Scientist: The target is a PTS sugar transporter subunit IIA from Lactobacillales, possibly a single domain of it: MNLKQAFIENDSIRLGLSADTWQEAVQLAVQPLIDSGAVTSAYYDAIIASTEKYGPYYVLMPGMAMPHAEEGRGVTRNAFALVTLTKAVTFSAGKEVSFLLTLAATDPSIHTTVAIP

The starting binder is a nanobody: DVQLVESGGGLVQPGGSLRLSCAASGRTSSSNSFGWFRQAPGKEREFVVAINWFGNTNDAVSLEGRFTISRDNAKNTVYLQINSLRPEDTAVYYCASLPSSFGFILHRPEEYEYWGQGTLVTVSS

Backbone model:
Amino acid sequence: MNLKQAFIENDSIRLGLSADTWQEAVQLAVQPLIDSGAVTSAYYDAIIASTEKYGPYYVLMPGMAMPHAEEGRGVTRNAFALVTLTKAVTFSAGKEVSFLLTLAATDPSIHTTVAIP
Amino acid sequence: DVQLVESGGGLVQPGGSLRLSCAASGRTSSSNSFGWFRQAPGKEREFVVAINWFGNTNDAVSLEGRFTISRDNAKNTVYLQINSLRPEDTAVYYCASLPSSFGFILHRPEEYEYWGQGTLVTVSS
Repeated sequence: MNLKQAFIENDSIRLGLSADTWQEAVQLAVQPLIDSGAVTSAYYDAIIASTEKYGPYYVLMPGMAMPHAEEGRGVTRNAFALVTLTKAVTFSAGKEVSFLLTLAATDPSIHTTVAIP
Repeated sequence: DVQLVESGGGLVQPGGSLRLSCAASGRTSSSNSFGWFRQAPGKEREFVVAINWFGNTNDAVSLEGRFTISRDNAKNTVYLQINSLRPEDTAVYYCASLPSSFGFILHRPEEYEYWGQGTLVTVSS
């Protein structure tokens, strides 16, 4: 399954949303996967907990984050979701984010093998 | 293959600062994320700070921002700036690298393929 097809088939693209805090931004980014049943709210909780302990390690470049937890807790199946924000939200250390590609994997090692074209 | 060599360790007083270097050699053009870890006597190896492909950094929250990673791509060298040194910072400090992949969990040592041999930092008064 390619990334474009996964987004179409799962209603996993939501553009132009608003959030005031990074926690809200992460919730919005995970919500399409919760709505589709790919993850439970436990996955959101895991991402928040990892962020609070280790910082926003999933901010890959200016403006872009790939939220994921270090474990597959709350993940039912492999999935992706894309969310964009109309206004960037500040994560810790001044990291601004407006493009969020959420990863969910049943096996945490999949995170290190996923390529983004 | 990539080889990593740390340097700059030594004896420092509490409150001091130290800059460690990690020189990378070999097939470095594909090596894109770097981390610093440390291991105190009798403790497990602990994440300190990492820098990814795009230059974004991420540090352990418990270290209160006292540790800063930077890189000089022209020299294939990564640095660790340690400020406000405390006795509990005494450890062997390791540089590690991850080849060009999307390794997203840079605080986990098992993500890293290449490791330096370490440089000792001792903080005493």

Where does it sit?

Colleague: The structures and binding effects here are all computed, not measured. Numbering runs sequentially along each chain, without an antibody scheme. The binder's CDR2 lies against target Y54, Y57, L60, M61 and K95. Its CDR3 reaches target H68 and E70 and the hydrophobic pair V114 and I116.

Scientist: What does F54M/G103A do in the binder?

Colleague: Predicted binding is about the same, so the parent stays. In CDR2, F54 rests on target L60 and M61, while methionine keeps only M61. In CDR3, G103 has no steady contact, and alanine just grazes target H111.

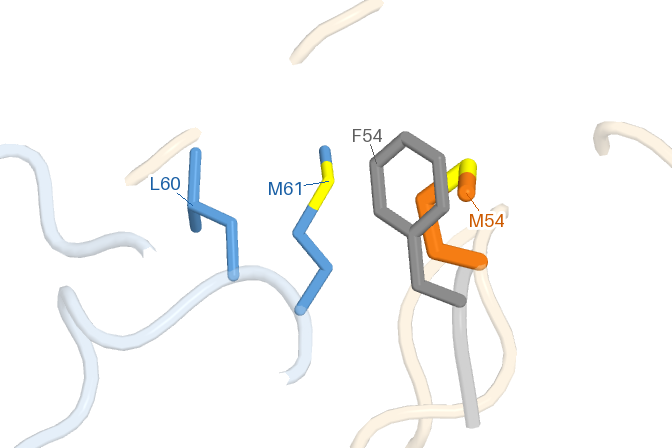
F54M beside target L60 and M61, with the old side chain gray, the new one orange and target residues blue. These views use one predicted model apiece and draw its polar contacts as dashes; the text follows the consensus of the predictions, so the two can differ.

Scientist: And I105L, in CDR3?

Colleague: It makes no real predicted difference and is not kept. Leucine retains isoleucine's contacts with target H68 and E70 and adds Y57. Meanwhile binder V61 loses its packing on target K53, and binder H107 its packing on target E70, so the effects may cancel.

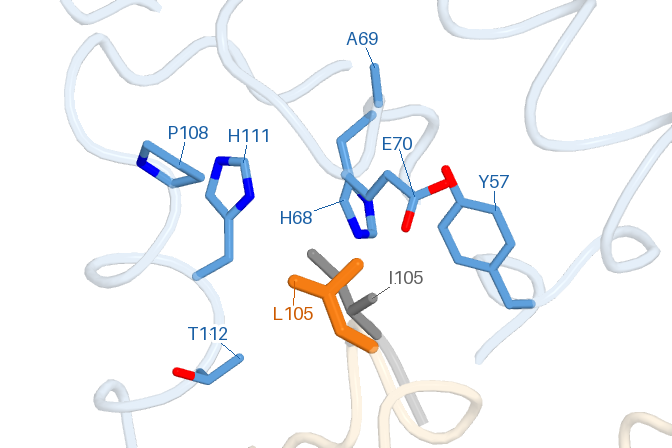
I105L among target residues including Y57, H68 and E70.

Scientist: What about N52L, in CDR2?

Colleague: That is a predicted loss, so the parent stands. N52 hydrogen-bonds to the backbone of target L60, and the mutant cannot be placed reliably on the target. Leucine is similar in size but has no polar group, which suggests that the hydrogen bond matters.

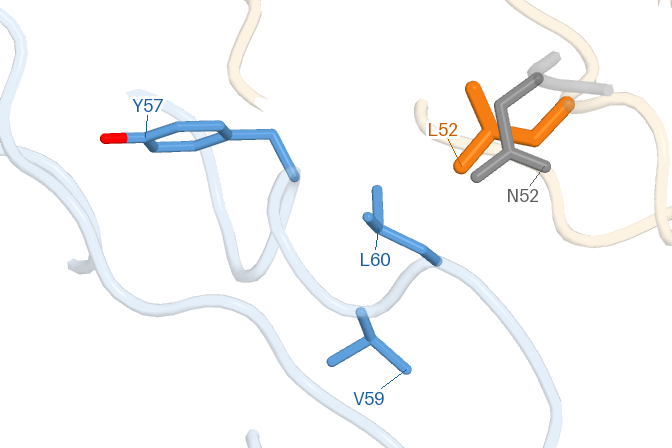
N52L beside target Y57, V59 and L60.

Scientist: What happens with F102L, in CDR3?

Colleague: Predicted binding holds level, and the change is dropped. Leucine covers target V114 and I116 as phenylalanine does, so an aromatic ring seems unnecessary there. Elsewhere, binder E111 gains a hydrogen bond and packing with target T112, while binder V61 comes away from target K53.

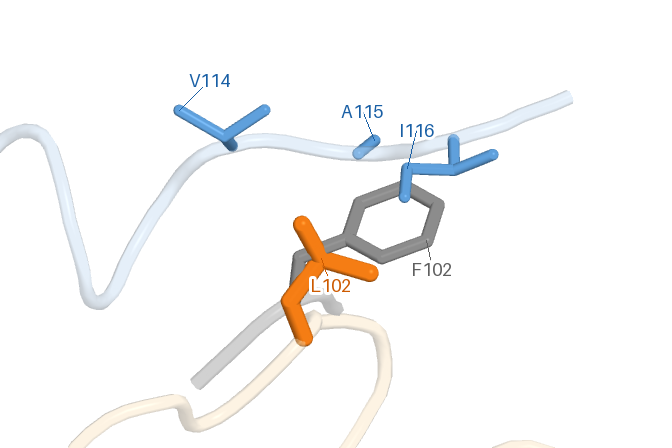
F102L beside target V114, A115 and I116.

Scientist: How does N56R/F102Y fare?

Colleague: It is predicted to bind more weakly and is set aside. In the parent, N56 in CDR2 lies against target L60, and F102 against target V114 and I116. The mutant's placement is uncertain. Either the long, charged arginine or the added hydroxyl could be unwelcome beside those hydrophobic residues.

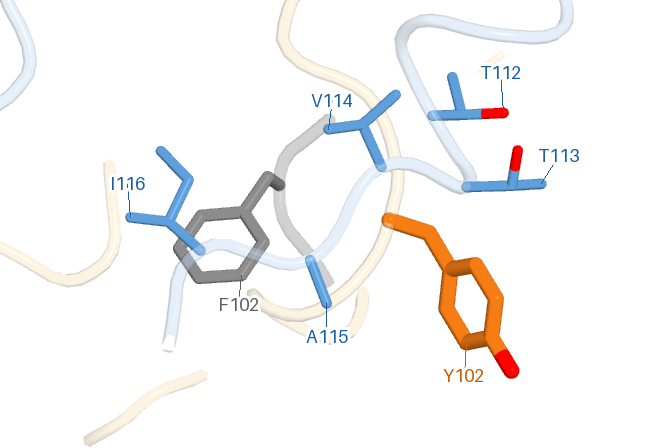
F102Y laid onto the parent's pose, with target T112 through I116.

Scientist: And T57E/N58R, both in CDR2?

Colleague: The predicted loss is large, so neither is kept. The backbone of binder T57 hydrogen-bonds to target K95. Binder N58 bonds to the backbones of target Y54 and Y57 and also leans on Y57. The mutant has no dependable binding geometry. Arginine may fit poorly where the short amide sits, but its effect cannot be separated from the glutamate's.

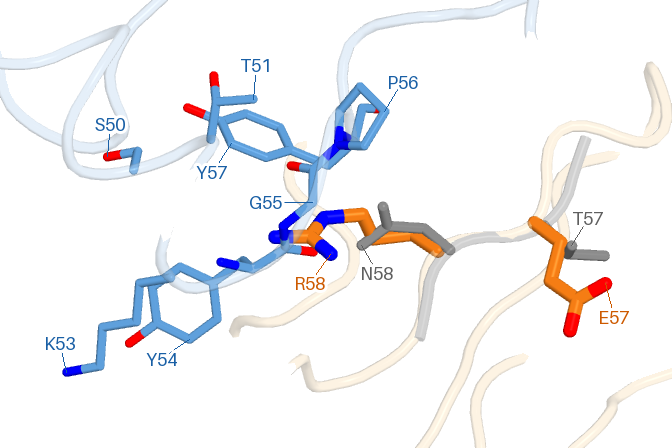
T57E/N58R laid onto the parent's pose, near target K53, Y54, G55 and Y57.

Scientist: What comes of N56S/F102I?

Colleague: A predicted gain, and this mutant becomes the parent. Binder S56 trades asparagine's packing against target L60 for a hydrogen bond to the backbone of target V59. Binder I102 still covers target V114 and I116 and adds a main-chain hydrogen bond with V114. Around them, binder W53 meets target M61, binder F104 meets target V114, and binder F54 shifts from target L60 to P62. The smaller side chains may let both loops settle closer, though neither change can be credited alone.

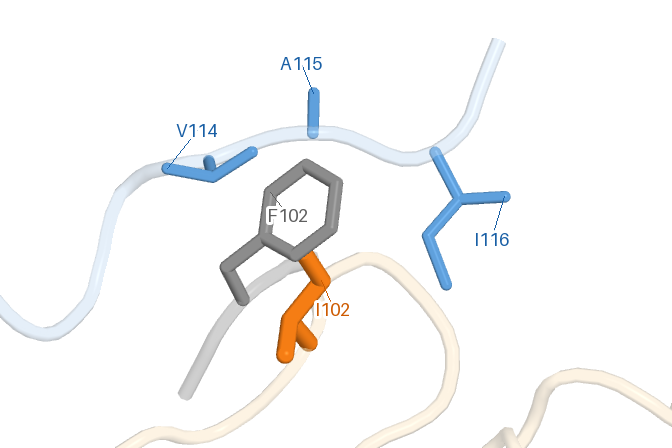
F102I beside target V114, A115 and I116.

Scientist: How about S100N/I102L, in CDR3?

Colleague: That is neutral in the predictions, so the parent is unchanged. S100 brushes target A115 and I116, and asparagine brushes only A115. L102 keeps target I116 but gives up the packing and backbone bond with V114. Binder W53 and F54 lose target M61 and P62 respectively, while binder S56 picks up target L60. The contacts don't explain why these losses cost so little.

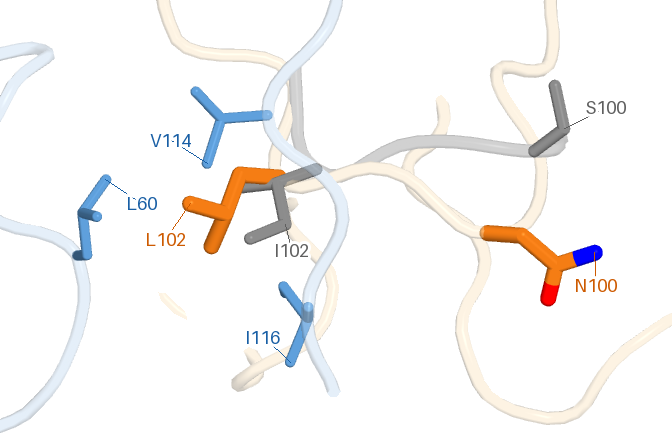
S100N/I102L with target L60, V114 and I116.

Scientist: What does N58E/F104Y do?

Colleague: It is predicted to bind much more weakly and is discarded. In the parent, F104 of CDR3 nestles among target L60, H68, L103, H111 and V114, with its backbone bonded to H68. No trustworthy arrangement emerges for the mutant. A hydroxyl may be hard to bury in that largely nonpolar pocket. Glutamate's side chain also cannot donate hydrogen bonds, which could cost N58's links to the backbones of target Y54 and Y57. Either change or both may be responsible.

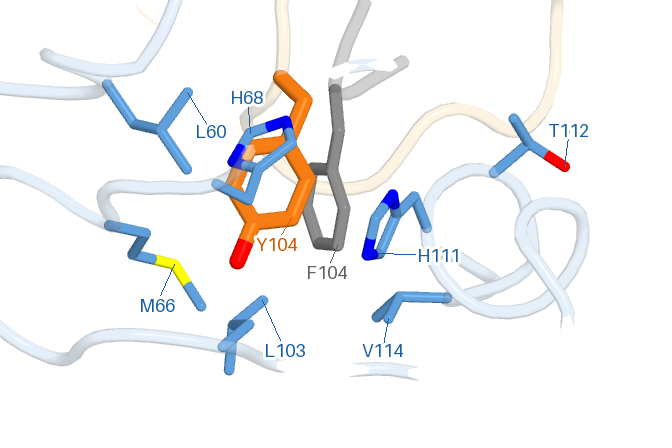
F104Y laid onto the parent's pose, among target residues including L60, M66, H68, L103 and V114.

Scientist: And N58F by itself?

Colleague: This mutant is predicted to bind more tightly and takes over as the parent. Phenylalanine gives up asparagine's hydrogen bonds but stays against target Y57. Framework residue F47 now reaches target Y54, while binder I105 loses target H68. Aromatic packing around the target's tyrosines plausibly outweighs the lost polar contacts.

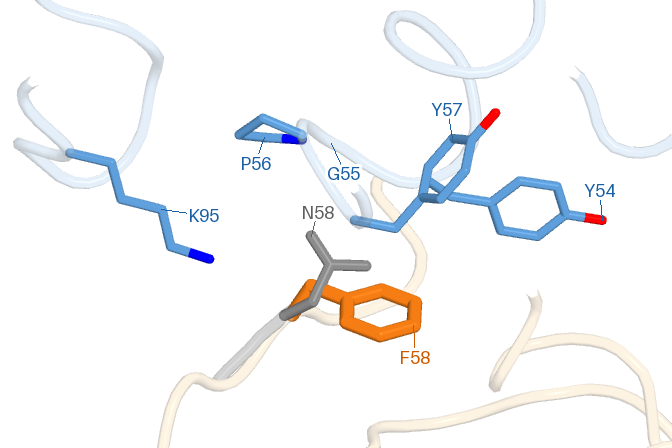
N58F with target Y54, G55, P56, Y57 and K95.

Scientist: What happens with F54D/S56N?

Colleague: There is a large predicted loss, and the parent stays. Binder F54 lies on target M61 and P62, and binder S56 hydrogen-bonds to target K95 and the backbone of V59. The mutant's position is unresolved. Asparagine at 56 is compatible with the starting complex, and methionine at 54 appears tolerated, so I suspect the charge against a nonpolar patch. Undoing the serine may also contribute.

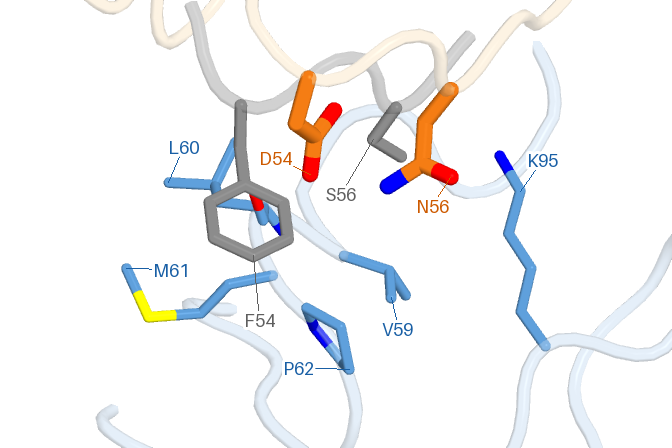
F54D/S56N beside target V59, L60, M61, P62 and K95.

Scientist: How does S31P/F58L fare?

Colleague: Predicted binding is far weaker, so both are dropped. In CDR1, S31 touches target I116, whereas proline makes no lasting contact. L58 still meets target Y57 and adds G55, but binder F47 loses target Y54, and binder W53 loses target M61 and I116. Leucine may be a poor substitute for the ring, or proline may distort CDR1 and disturb its neighbors.

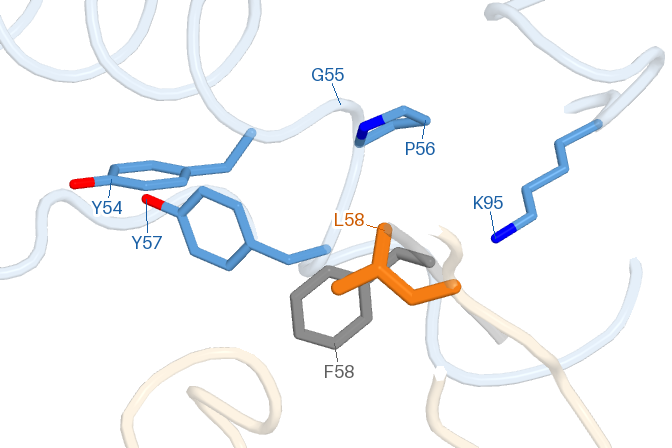
F58L with target Y54, G55, P56, Y57 and K95.

Scientist: What about N52A/I102K?

Colleague: It brings a large predicted loss and is not carried forward. The mutant cannot be positioned with any certainty. Alanine cannot make N52's hydrogen bond to the backbone of target L60, and lysine puts a charge where isoleucine covers target V114 and I116. Both are plausible costs, and the first agrees with N52L.

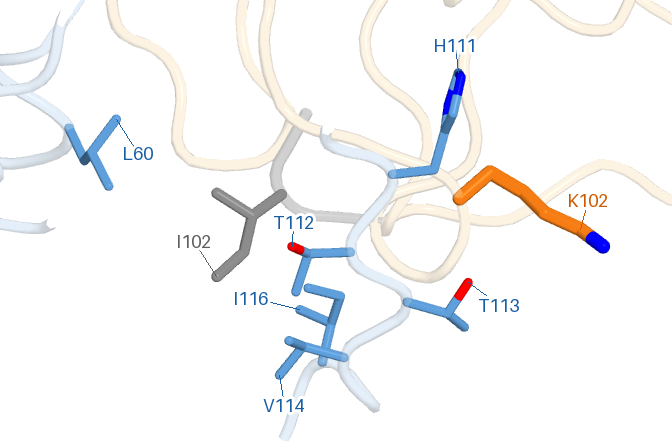
I102K laid onto the parent's pose, near target residues including T112, V114 and I116.

Scientist: And N32D/D59S?

Colleague: That gives a predicted gain and becomes the parent. The direct contacts don't explain it. Position 32, in CDR1, has no stable contact before or after, and position 59, in CDR2, only skims target Y54 and G55 either way. Elsewhere, binder W53 gains target L60, binder S100 bonds to the backbone of target I116, and binder E111 bonds to target T112, while binder I102 loses its packing against target V114. An indirect adjustment of the loops is possible, from either change.

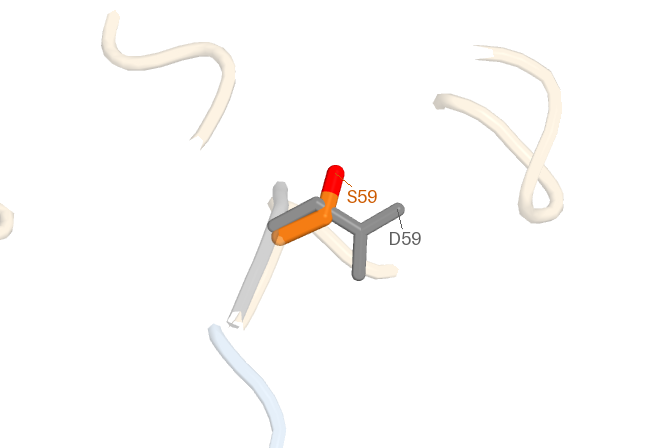
D59S, with no target residue close enough to be drawn.

Scientist: What does N52Q/H107K do?

Colleague: It is predicted to bind far more weakly, so the parent stands. In CDR3, H107 rests against target Y54 and Y57 and hydrogen-bonds to target E70. The mutant has no reliable placement. Lysine could in principle pair with E70, but it lacks a ring to set against the tyrosines. Glutamine keeps N52's amide but may be too long for the bond to target L60. Their shares of the loss are unknown.

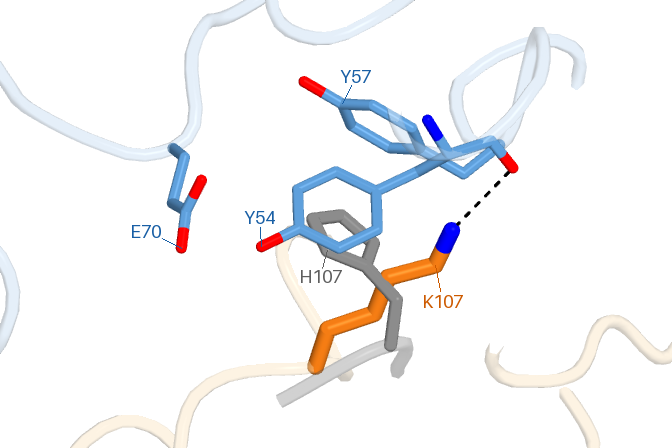
H107K beside target Y54, Y57 and E70.

Scientist: Which design is best overall?

Colleague: The one carrying N32D/N56S/N58F/D59S/F102I. It is predicted to bind much more tightly than the start, with a confidently modelled interface: DVQLVESGGGLVQPGGSLRLSCAASGRTSSSDSFGWFRQAPGKEREFVVAINWFGSTFSAVSLEGRFTISRDNAKNTVYLQINSLRPEDTAVYYCASLPSSIGFILHRPEEYEYWGQGTLVTVSS

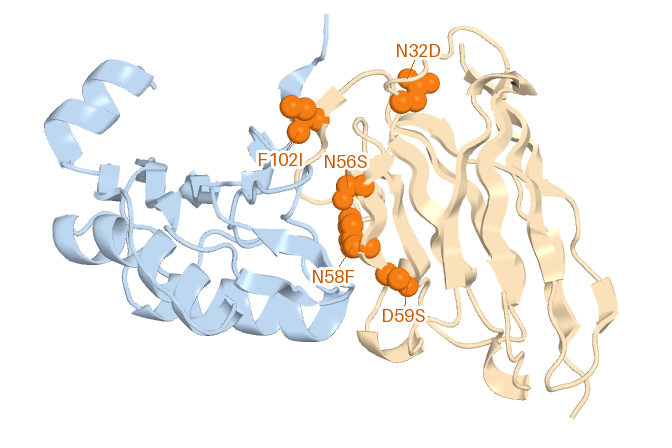
The final complex, with the target pale blue, the binder pale orange and side chains that differ from the start as orange spheres.

Scientist: So what does this target want from a binder?

Colleague: The predictions favor hydrophobic packing supported by hydrogen bonds to the target's backbone. In CDR2, that means short polar side chains at N52 and S56, bonding to target L60 and V59. Alongside them, binder W53 and a nonpolar residue at 54 cover the patch around target M61, and an aromatic F58 lies against target Y57.

In CDR3, they favor a nonpolar residue at 102 beside target V114 and I116, with isoleucine in the best design. Binder F104 fills the pocket lined by target L60, M66, H68 and L103, and binder H107 links the target's tyrosines with E70. Position 105 accepts isoleucine or leucine. D32 and S59 are favored as a pair, for unclear reasons.

The predictions argue against replacing binder N52. They also disfavor mutants with charged residues at binder 54, 56, 57, 58 or 102, tyrosine at 102 or 104, lysine at 107, or proline at 31 with leucine at 58. Those warnings all come from paired changes, so each is tentative for any single position.